Researcher: A phenylalanine sits on a loop of this target, surrounded by acidic side chains. The protein is a putative PepSY-like beta-lactamase inhibitor from Flavobacterium, and the design is a 72-residue minibinder with two helices.

Target sequence: MKKQLTLLLTLITVNITLLSFAQEKKINTAQLPSTAQNFIKQNFKGATVTSAKLDKEMFDTDYDATLSNGVRINFDSKGNWDEIESRNGLPSSVIPKAISSYVAANFKGQNIVQIDKKIAGYDIELSNGTELEFDTAGKFLRIDD

Starting binder: LIFLIFLIREFRRYRRRTLRKFVRRADRAREENGGEVSEEEIEAFEREYDEIARRLRQVQRALEQIAIIALA

The predicted pose of the binder on its target:
């Protein structure tokens, strides 16, 4: 049972990589944009990059970094993050304070496990799977089902 | 052309977000059951993943075809 679920998650991870890998290239940490490297150093002290990938497509380039503490970060072509996820919760330094405050006040006992930065604002996932949307100022908009 | 580039970029973010959300959901199911997941549940997750991946590939190919036409 545990071996079968672990195998399933491994297969899903491999298939997600293969779906993206046709367009991705493994790179060294030093090949990440300097902005991305500095972001990791400043916000995830004590963690190291265990793998990094370049995803280059027709009109877009992005980078994906996995850290030693299990954090995954996607950066755009300029090295600015647009998605961060951590199974154990994200540090407050990467979350707009208004969003952190809203979650702390309204979803006690939940951690923010994923943040997605969009042009229109932020999408947040909590540890229980609840999805929240916020505007660019960090004002709560809605709960997604 | 500018809108096409925007759509391609937004689809790539949607694709990544959708696939990673699925992985997080599968991982939560494993933890809730203490790592005890039936073969039926595993097969259900595999079928769901295949459907998600198929739909994402269809949209990606459609965008690629539009981009080829726009650059011709």
């Amino acid at each position: 049972m545990k071996k079968q679920l672990t195998l399933l998650l491994t297969l899903i991870t491999v298939n997600i990589t293969l779906l993206s890998f046709a367009q991705e290239k493994k790179i060294n940490t030093a090949q990440l944009p300097s902005t991305a490297q500095n972001f990791i150093k400043q916000n995830f002290k004590g963690a190291t990059v265990t793998s990094a990938k370049l995803d280059k497509e027709m009109f877009d380039t992005d980078y994906d970094a996995t850290l030693s503490n299990g954090v995954r970060i996607n950066f755009d072509s300029k090295g600015n993050w647009d998605e961060i996820e951590s199974r154990n919760g994200l540090p407050s330094s990467v979350i707009p304070k208004a969003i952190s405050s809203y979650v702390a006040a309204n979803f006690k006992g939940q951690n923010i496990v994923q943040i997605d930065k969009k042009i229109a604002g932020y999408d947040i996932e909590l540890s229980n799977g609840t999805e929240l949307e916020f505007d660019t100022a960090g004002k709560f908009l809605r709960i997604d089902d | 052309l500018i809108f096409l580039i925007f759509l391609i970029r937004e689809f790539r973010r949607y694709r990544r977000r959708t696939l990673r959300k699925f992985v997080r959901r599968a991982d939560r199911a494993r933890e809730e059951n203490g790592g005890e997941v039936s073969e039926e549940e595993i097969e259900a997750f595999e079928r769901e993943y295949d459907e998600i991946a198929r739909r994402l590939r269809q949209v990606q190919r459609a965008l690629e075809q539009i981009a080829i036409i726009a650059l011709a």

How do they meet?

Modeller: The binder's first helix lays a row of arginines across the target's acidic strands, while binder I5, I8 and L71 rest against that phenylalanine, target F59. All structures and changes in binding here are computed predictions, with no laboratory measurement behind them. Each step is compared with the reference, meaning the best design so far.

Researcher: What happens with R12K and Q60N?

Modeller: The variant is predicted to bind far more weakly. In the reference, binder R12 forms salt bridges with target D55, E57, D60 and D62, while binder Q60 has no lasting contact. The variant cannot be placed reliably. Lysine keeps the charge, so arginine's broad, hydrogen-bonding tip may be what is missing, though the mutations are not tested separately.

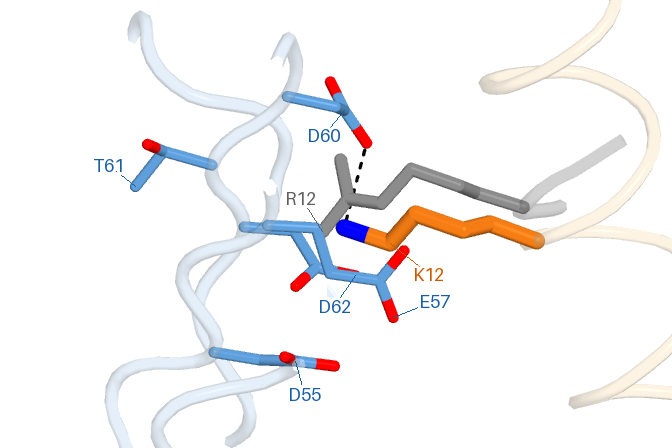
R12K is shown with the old side chain in gray, the new one in orange, and target D55, E57, D60 and D62 in blue. The close-ups each come from a single predicted structure, whose polar contacts are dashed; only those that persist from model to model count as bonds in the text.

Researcher: And L19K with R28Q?

Modeller: The predicted effect is strongly negative. Binder L19 originally lies against target I16 and L19, and binder R28 pairs with target E125. No dependable arrangement emerges afterward. Putting a charge against a hydrophobic patch and removing one beside an acid could both contribute.

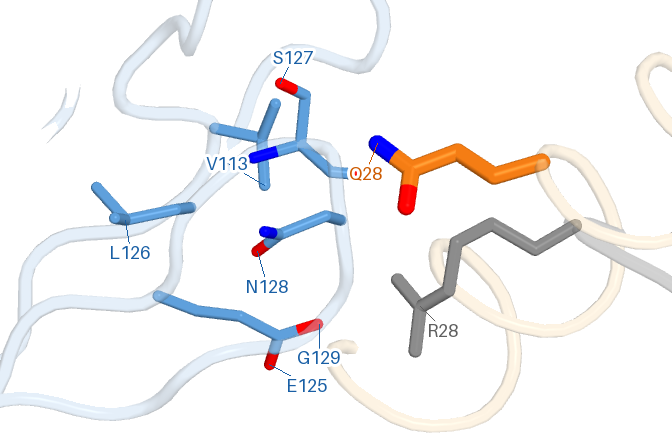
R28Q is overlaid on the reference pose, near target E125, S127 and N128.

Researcher: What about R16K and E64P?

Modeller: That pair is predicted to be harmful. Binder R16 bridges to target D62, D82 and E83, whereas binder E64 has no steady partner. The variant's position is uncertain. Lysine may span those acids less well, and proline, lacking a backbone hydrogen-bond donor, may disturb the second helix.

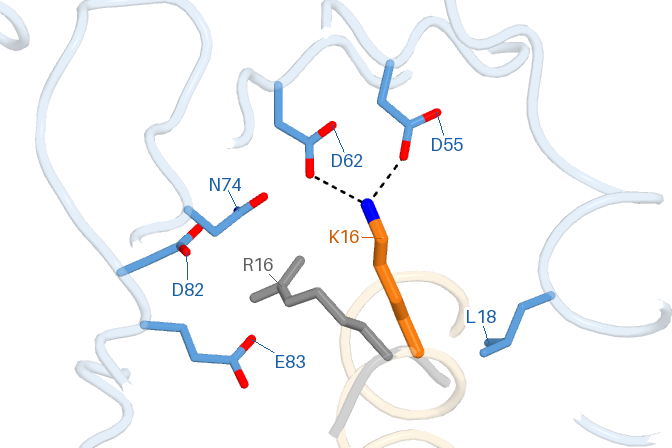
R16K appears among target D62, N74, D82 and E83.

Researcher: How does L19P with A67I fare?

Modeller: It is predicted to bind more weakly. Proline gives up the leucine's contact with target I16 and L19, and binder position 67 has no regular contact either way. The binder shifts, gaining salt bridges through its R15 and R57 but losing packing against target L5 and L8. Lost hydrophobic contact or a distorted first helix could explain the result.

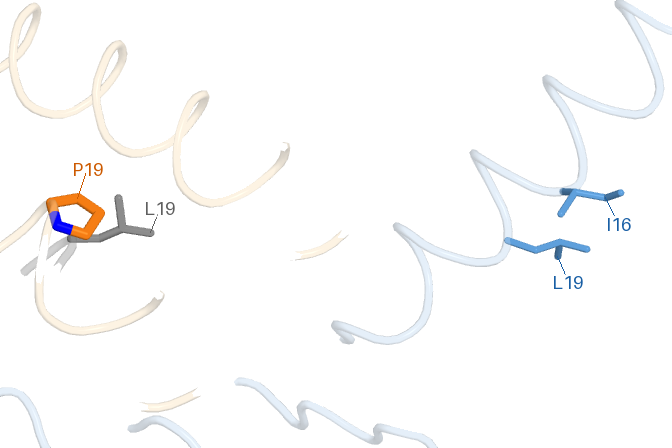
L19P is shown beside target I16 and L19.

Researcher: Suppose the mutations are R16L and D27L.

Modeller: They are predicted to be very harmful. Leucines cannot reproduce the salt bridges from binder R16 to target D62, D82 and E83, or from binder D27 to target R87, and the variant has no trustworthy placement. These charged patches probably suit oppositely charged partners better than hydrocarbon.

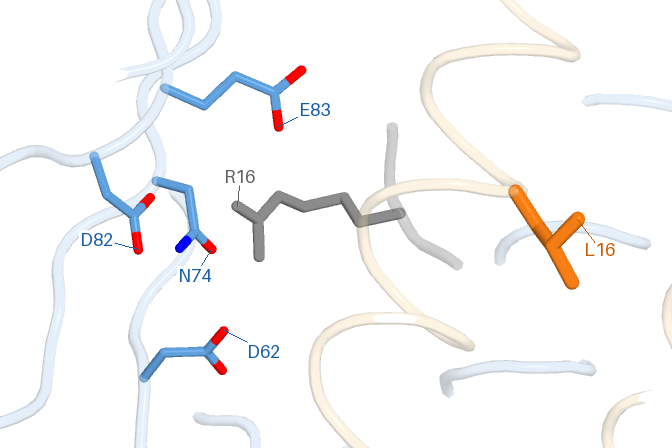
R16L is superimposed on the reference pose, with target D62, D82 and E83.

Researcher: What comes of F6D and R12L?

Modeller: Predicted binding is much weaker. Binder F6 only grazes target I119, while binder R12 sits among the acids from target D55 to D62. The new contacts are unresolved. Removing a positive charge and adding a negative one plausibly makes the helix a poorer match for this acidic surface.

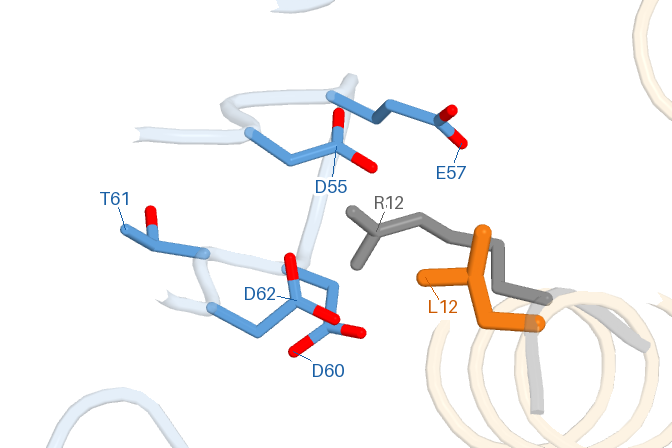
R12L is laid onto the reference pose beside target D55, E57, D60 and D62.

Researcher: And R24M together with E36D?

Modeller: The predicted effect is negative. Binder R24 forms salt bridges with target E85 and E125; methionine still touches both but offers no charge, a likely cost. Position 36, in the binder's loop, makes no steady contact before or after. The binder also shifts, and its K21 loses packing against target E131.

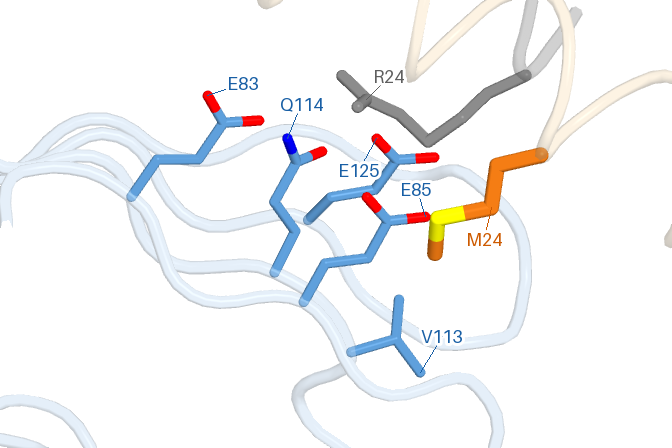
R24M is shown with target E85, Q114 and E125.

Researcher: What do R9Y and R28K do?

Modeller: This variant is predicted to bind far more weakly. Binder R9 hydrogen-bonds to the backbone of target F59 and pairs with target D60, while binder R28 pairs with target E125. No reliable complex is modelled afterward. Tyrosine lacks the charge and lysine has less reach, so either could matter.

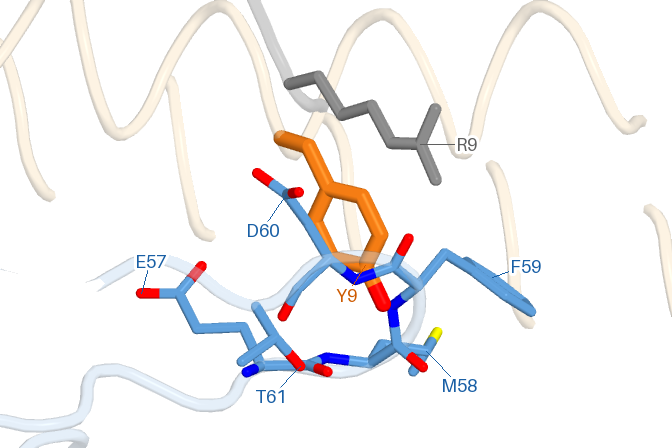
R9Y is placed on the reference pose, near target M58, F59 and D60.

Researcher: How about R9Q with E64P?

Modeller: The predicted effect is strongly negative, and the binder's placement is unclear. Glutamine could hydrogen-bond to the backbone of target F59, but cannot replace the salt bridge to target D60. Proline again may distort the second helix, so the loss cannot be assigned to R9Q alone.

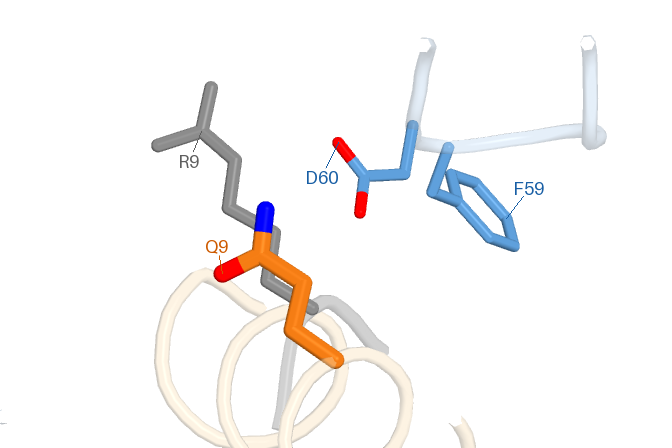
R9Q appears next to target F59 and D60.

Researcher: What follows from A26L and E36D?

Modeller: They are predicted to be harmless, with no clear gain, so the starting design remains the reference. Binder A26 brushes target L9; neither new side chain holds a contact. The binder shifts, exchanging packing at target L5 and L8 for contacts with target F59 and V14. Tolerance of E36D here suggests that R24M was the costly mutation in their shared step.

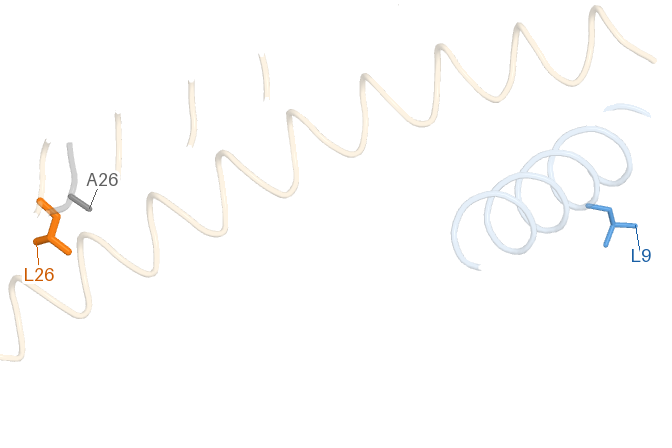
A26L is shown near target L9.

Researcher: And R13E with R24F?

Modeller: That combination is predicted to be very harmful. Binder R13 pairs with target D82, and binder R24 with target E85 and E125. The variant finds no convincing position. Glutamate would probably repel target D82, while phenylalanine cannot balance the other acids.

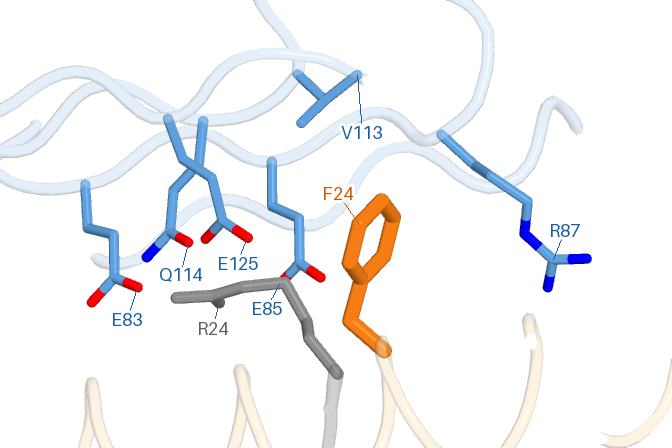
R24F is drawn among target E83, E85, Q114 and E125.

Researcher: What about R17W and L19R?

Modeller: Much weaker binding is predicted. Binder R17 has a salt bridge to target D116, and binder L19 meets target I16 and L19; their replacements cannot be located with confidence. Net charge is unchanged, which suggests that where the charges sit matters as well as their total.

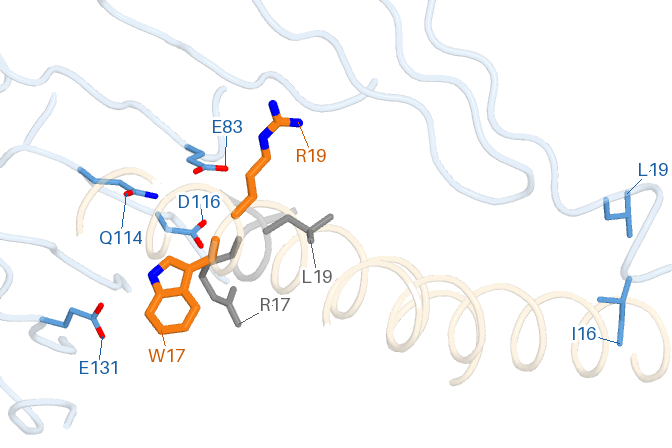
R17W and L19R are shown with target I16, L19 and D116.

Researcher: How do I5A and R24K compare with the reference?

Modeller: Their predicted effect is negative. Alanine scarcely reaches target F59, where isoleucine was packed. Lysine keeps the salt bridges to target E85 and E125 and hydrogen-bonds to target Q114, but binder D27 loses its bridge to target R87. Reduced cover of the phenylalanine is a plausible cause, though the lysine may contribute.

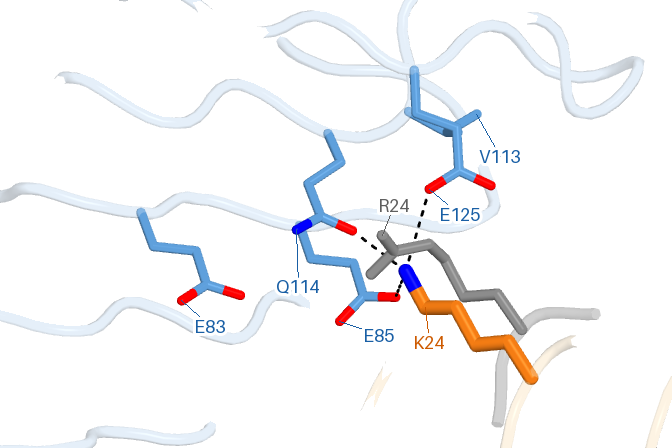
R24K appears beside target E85, Q114 and E125.

Researcher: And R9M plus K21D?

Modeller: The variant is predicted to bind far more weakly, with no dependable geometry. Binder R9 and K21 originally pair with target D60 and E131, respectively. Methionine removes one charge and aspartate reverses the other, probably undermining attraction at separate points along the helix.

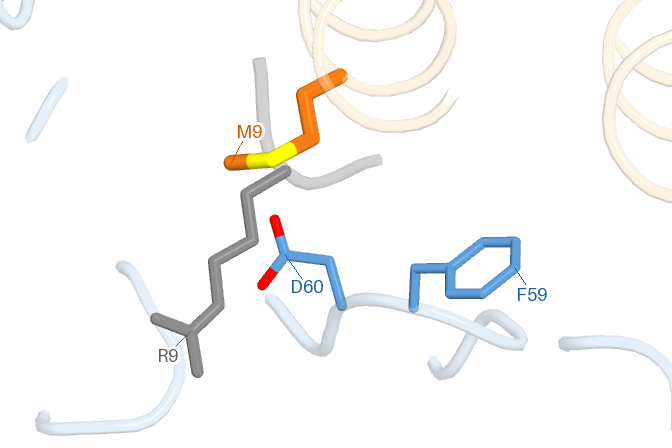
R9M is drawn with target F59 and D60.

Researcher: What happens with R55E and E64Y?

Modeller: This variant is predicted to bind more tightly and becomes the reference. Neither original residue has a steady contact, nor does binder E55. Binder Y64, however, packs against target L18, E57 and F59 and hydrogen-bonds to E57. The binder shifts, losing packing at target L5 and L8. Tyrosine's ring and hydroxyl seem suited to this mixed hydrophobic and acidic patch, although R55E may share the credit.

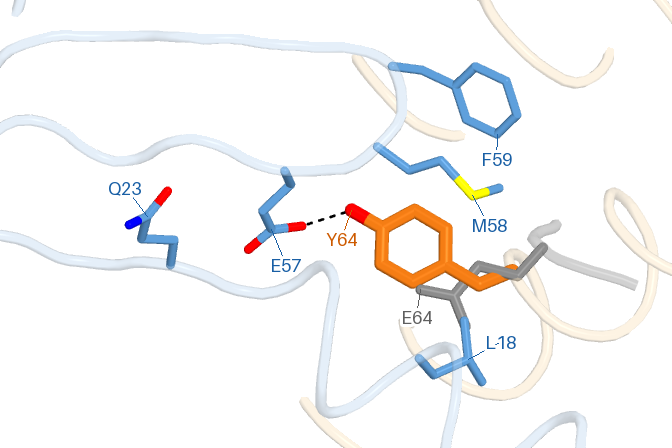
E64Y is shown among target L18, E57, M58 and F59.

Researcher: With those carried forward, what do R28L and Q65T do?

Modeller: They are predicted to be harmful and are dropped. Binder R28 pairs with target E125, hydrogen-bonds to the backbone of target S127 and lies against target N128 and G129. Leucine keeps none of this. Binder T65 retains the hydrogen bond to target N15 but loses contact with target V14. New packing by binder R12 and R20 apparently does not compensate.

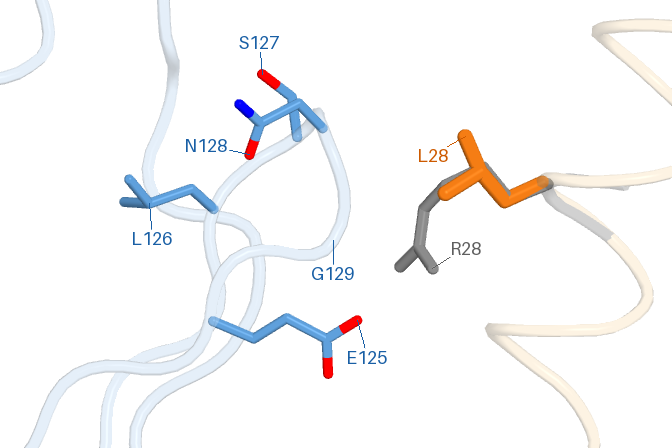
R28L appears near target E125, S127, N128 and G129.

Researcher: What about F22I and R57F?

Modeller: The predicted effect is positive, and both enter the reference. By this stage neither binder position has a persistent target contact, before or after mutation. Elsewhere, binder R20 trades salt bridges with target D64 and E83 for one with E85 and packs against target R72, while binder E31 gains packing against target R87. These contacts do not clearly explain the gain.

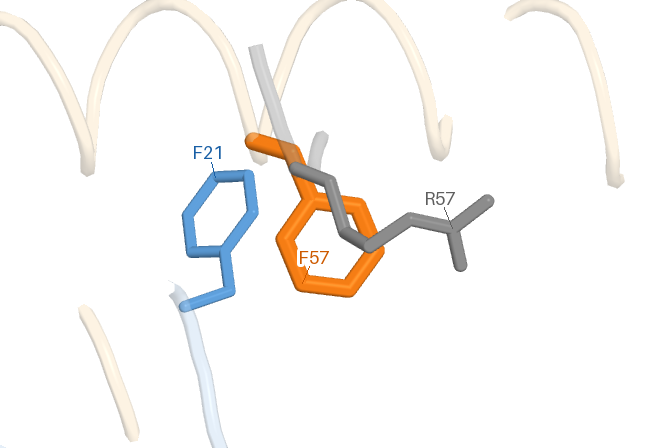
R57F is shown with target F21.

Researcher: And E31D with I68R?

Modeller: The pair is predicted to be helpful and is kept. Binder D31 preserves the salt bridge to target R87 without glutamate's packing. Binder I68 touches target V14, T17 and M58, whereas arginine keeps only M58. The binder shifts, and its R12 gains a hydrogen bond to the backbone of target D60 while losing the salt bridge to target D55. Extra positive charge may suit this acidic site, but the contacts leave the cause open.

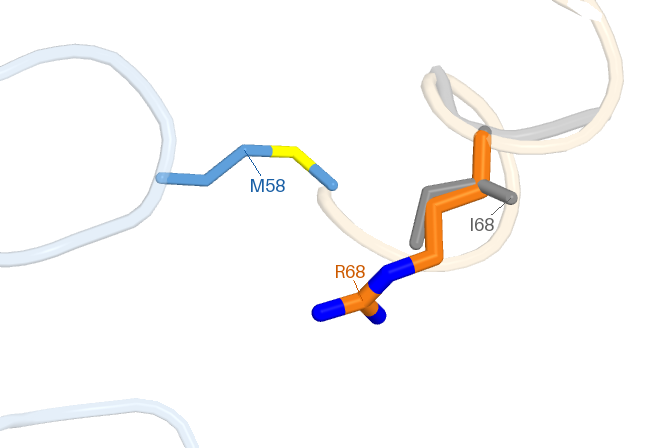
I68R is shown beside target M58, with the old binder laid onto the new pose.

Researcher: Which design comes out best overall?

Modeller: That one, carrying F22I, E31D, R55E, R57F, E64Y and I68R. It is predicted to bind far more tightly than the start, and its interface is modelled with confidence.

Final binder: LIFLIFLIREFRRYRRRTLRKIVRRADRARDENGGEVSEEEIEAFEREYDEIARELFQVQRALYQIARIALA

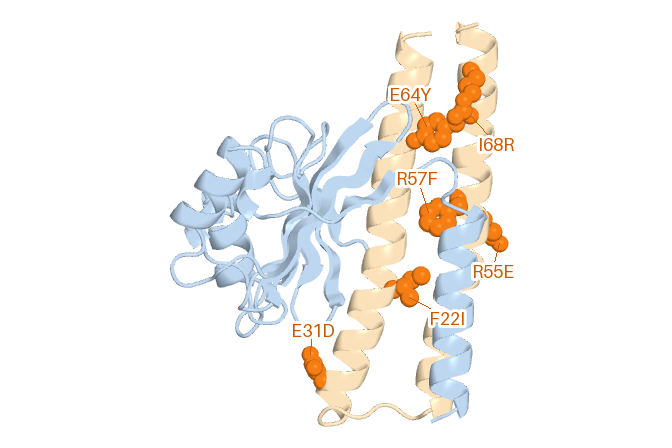
The whole final complex shows the target in pale blue and the binder in pale orange, with side chains that differ from the start as orange spheres.

Researcher: What does this target want from a binder?

Modeller: The predictions favor a helix whose positive side chains line up with the target's acids. Binder R9, R12 and R16 serve the patch formed by target E57, D60, D62, D82 and E83, while binder R24 and R28 reach the region around target E85 and E125. Binder R13, R17 and K21 add pairings with target D82, D116 and E131, and an acid at binder position 31 meets target R87.

They also favor hydrophobic cover for target F59, supplied by binder I5, I8, A67 and L71, with a tyrosine at position 64 that can both pack there and hydrogen-bond to target E57. In the final model, binder F57 extends the packing to target L19 and F21.

The predictions argue against neutralizing or reversing the first helix's interface charges. Even variants with lysine in place of those arginines fare worse, as do those with a helical proline, a charge at binder position 19 or alanine at position 5. Because every step pairs mutations, the overall pattern is better supported than the verdict on any single substitution.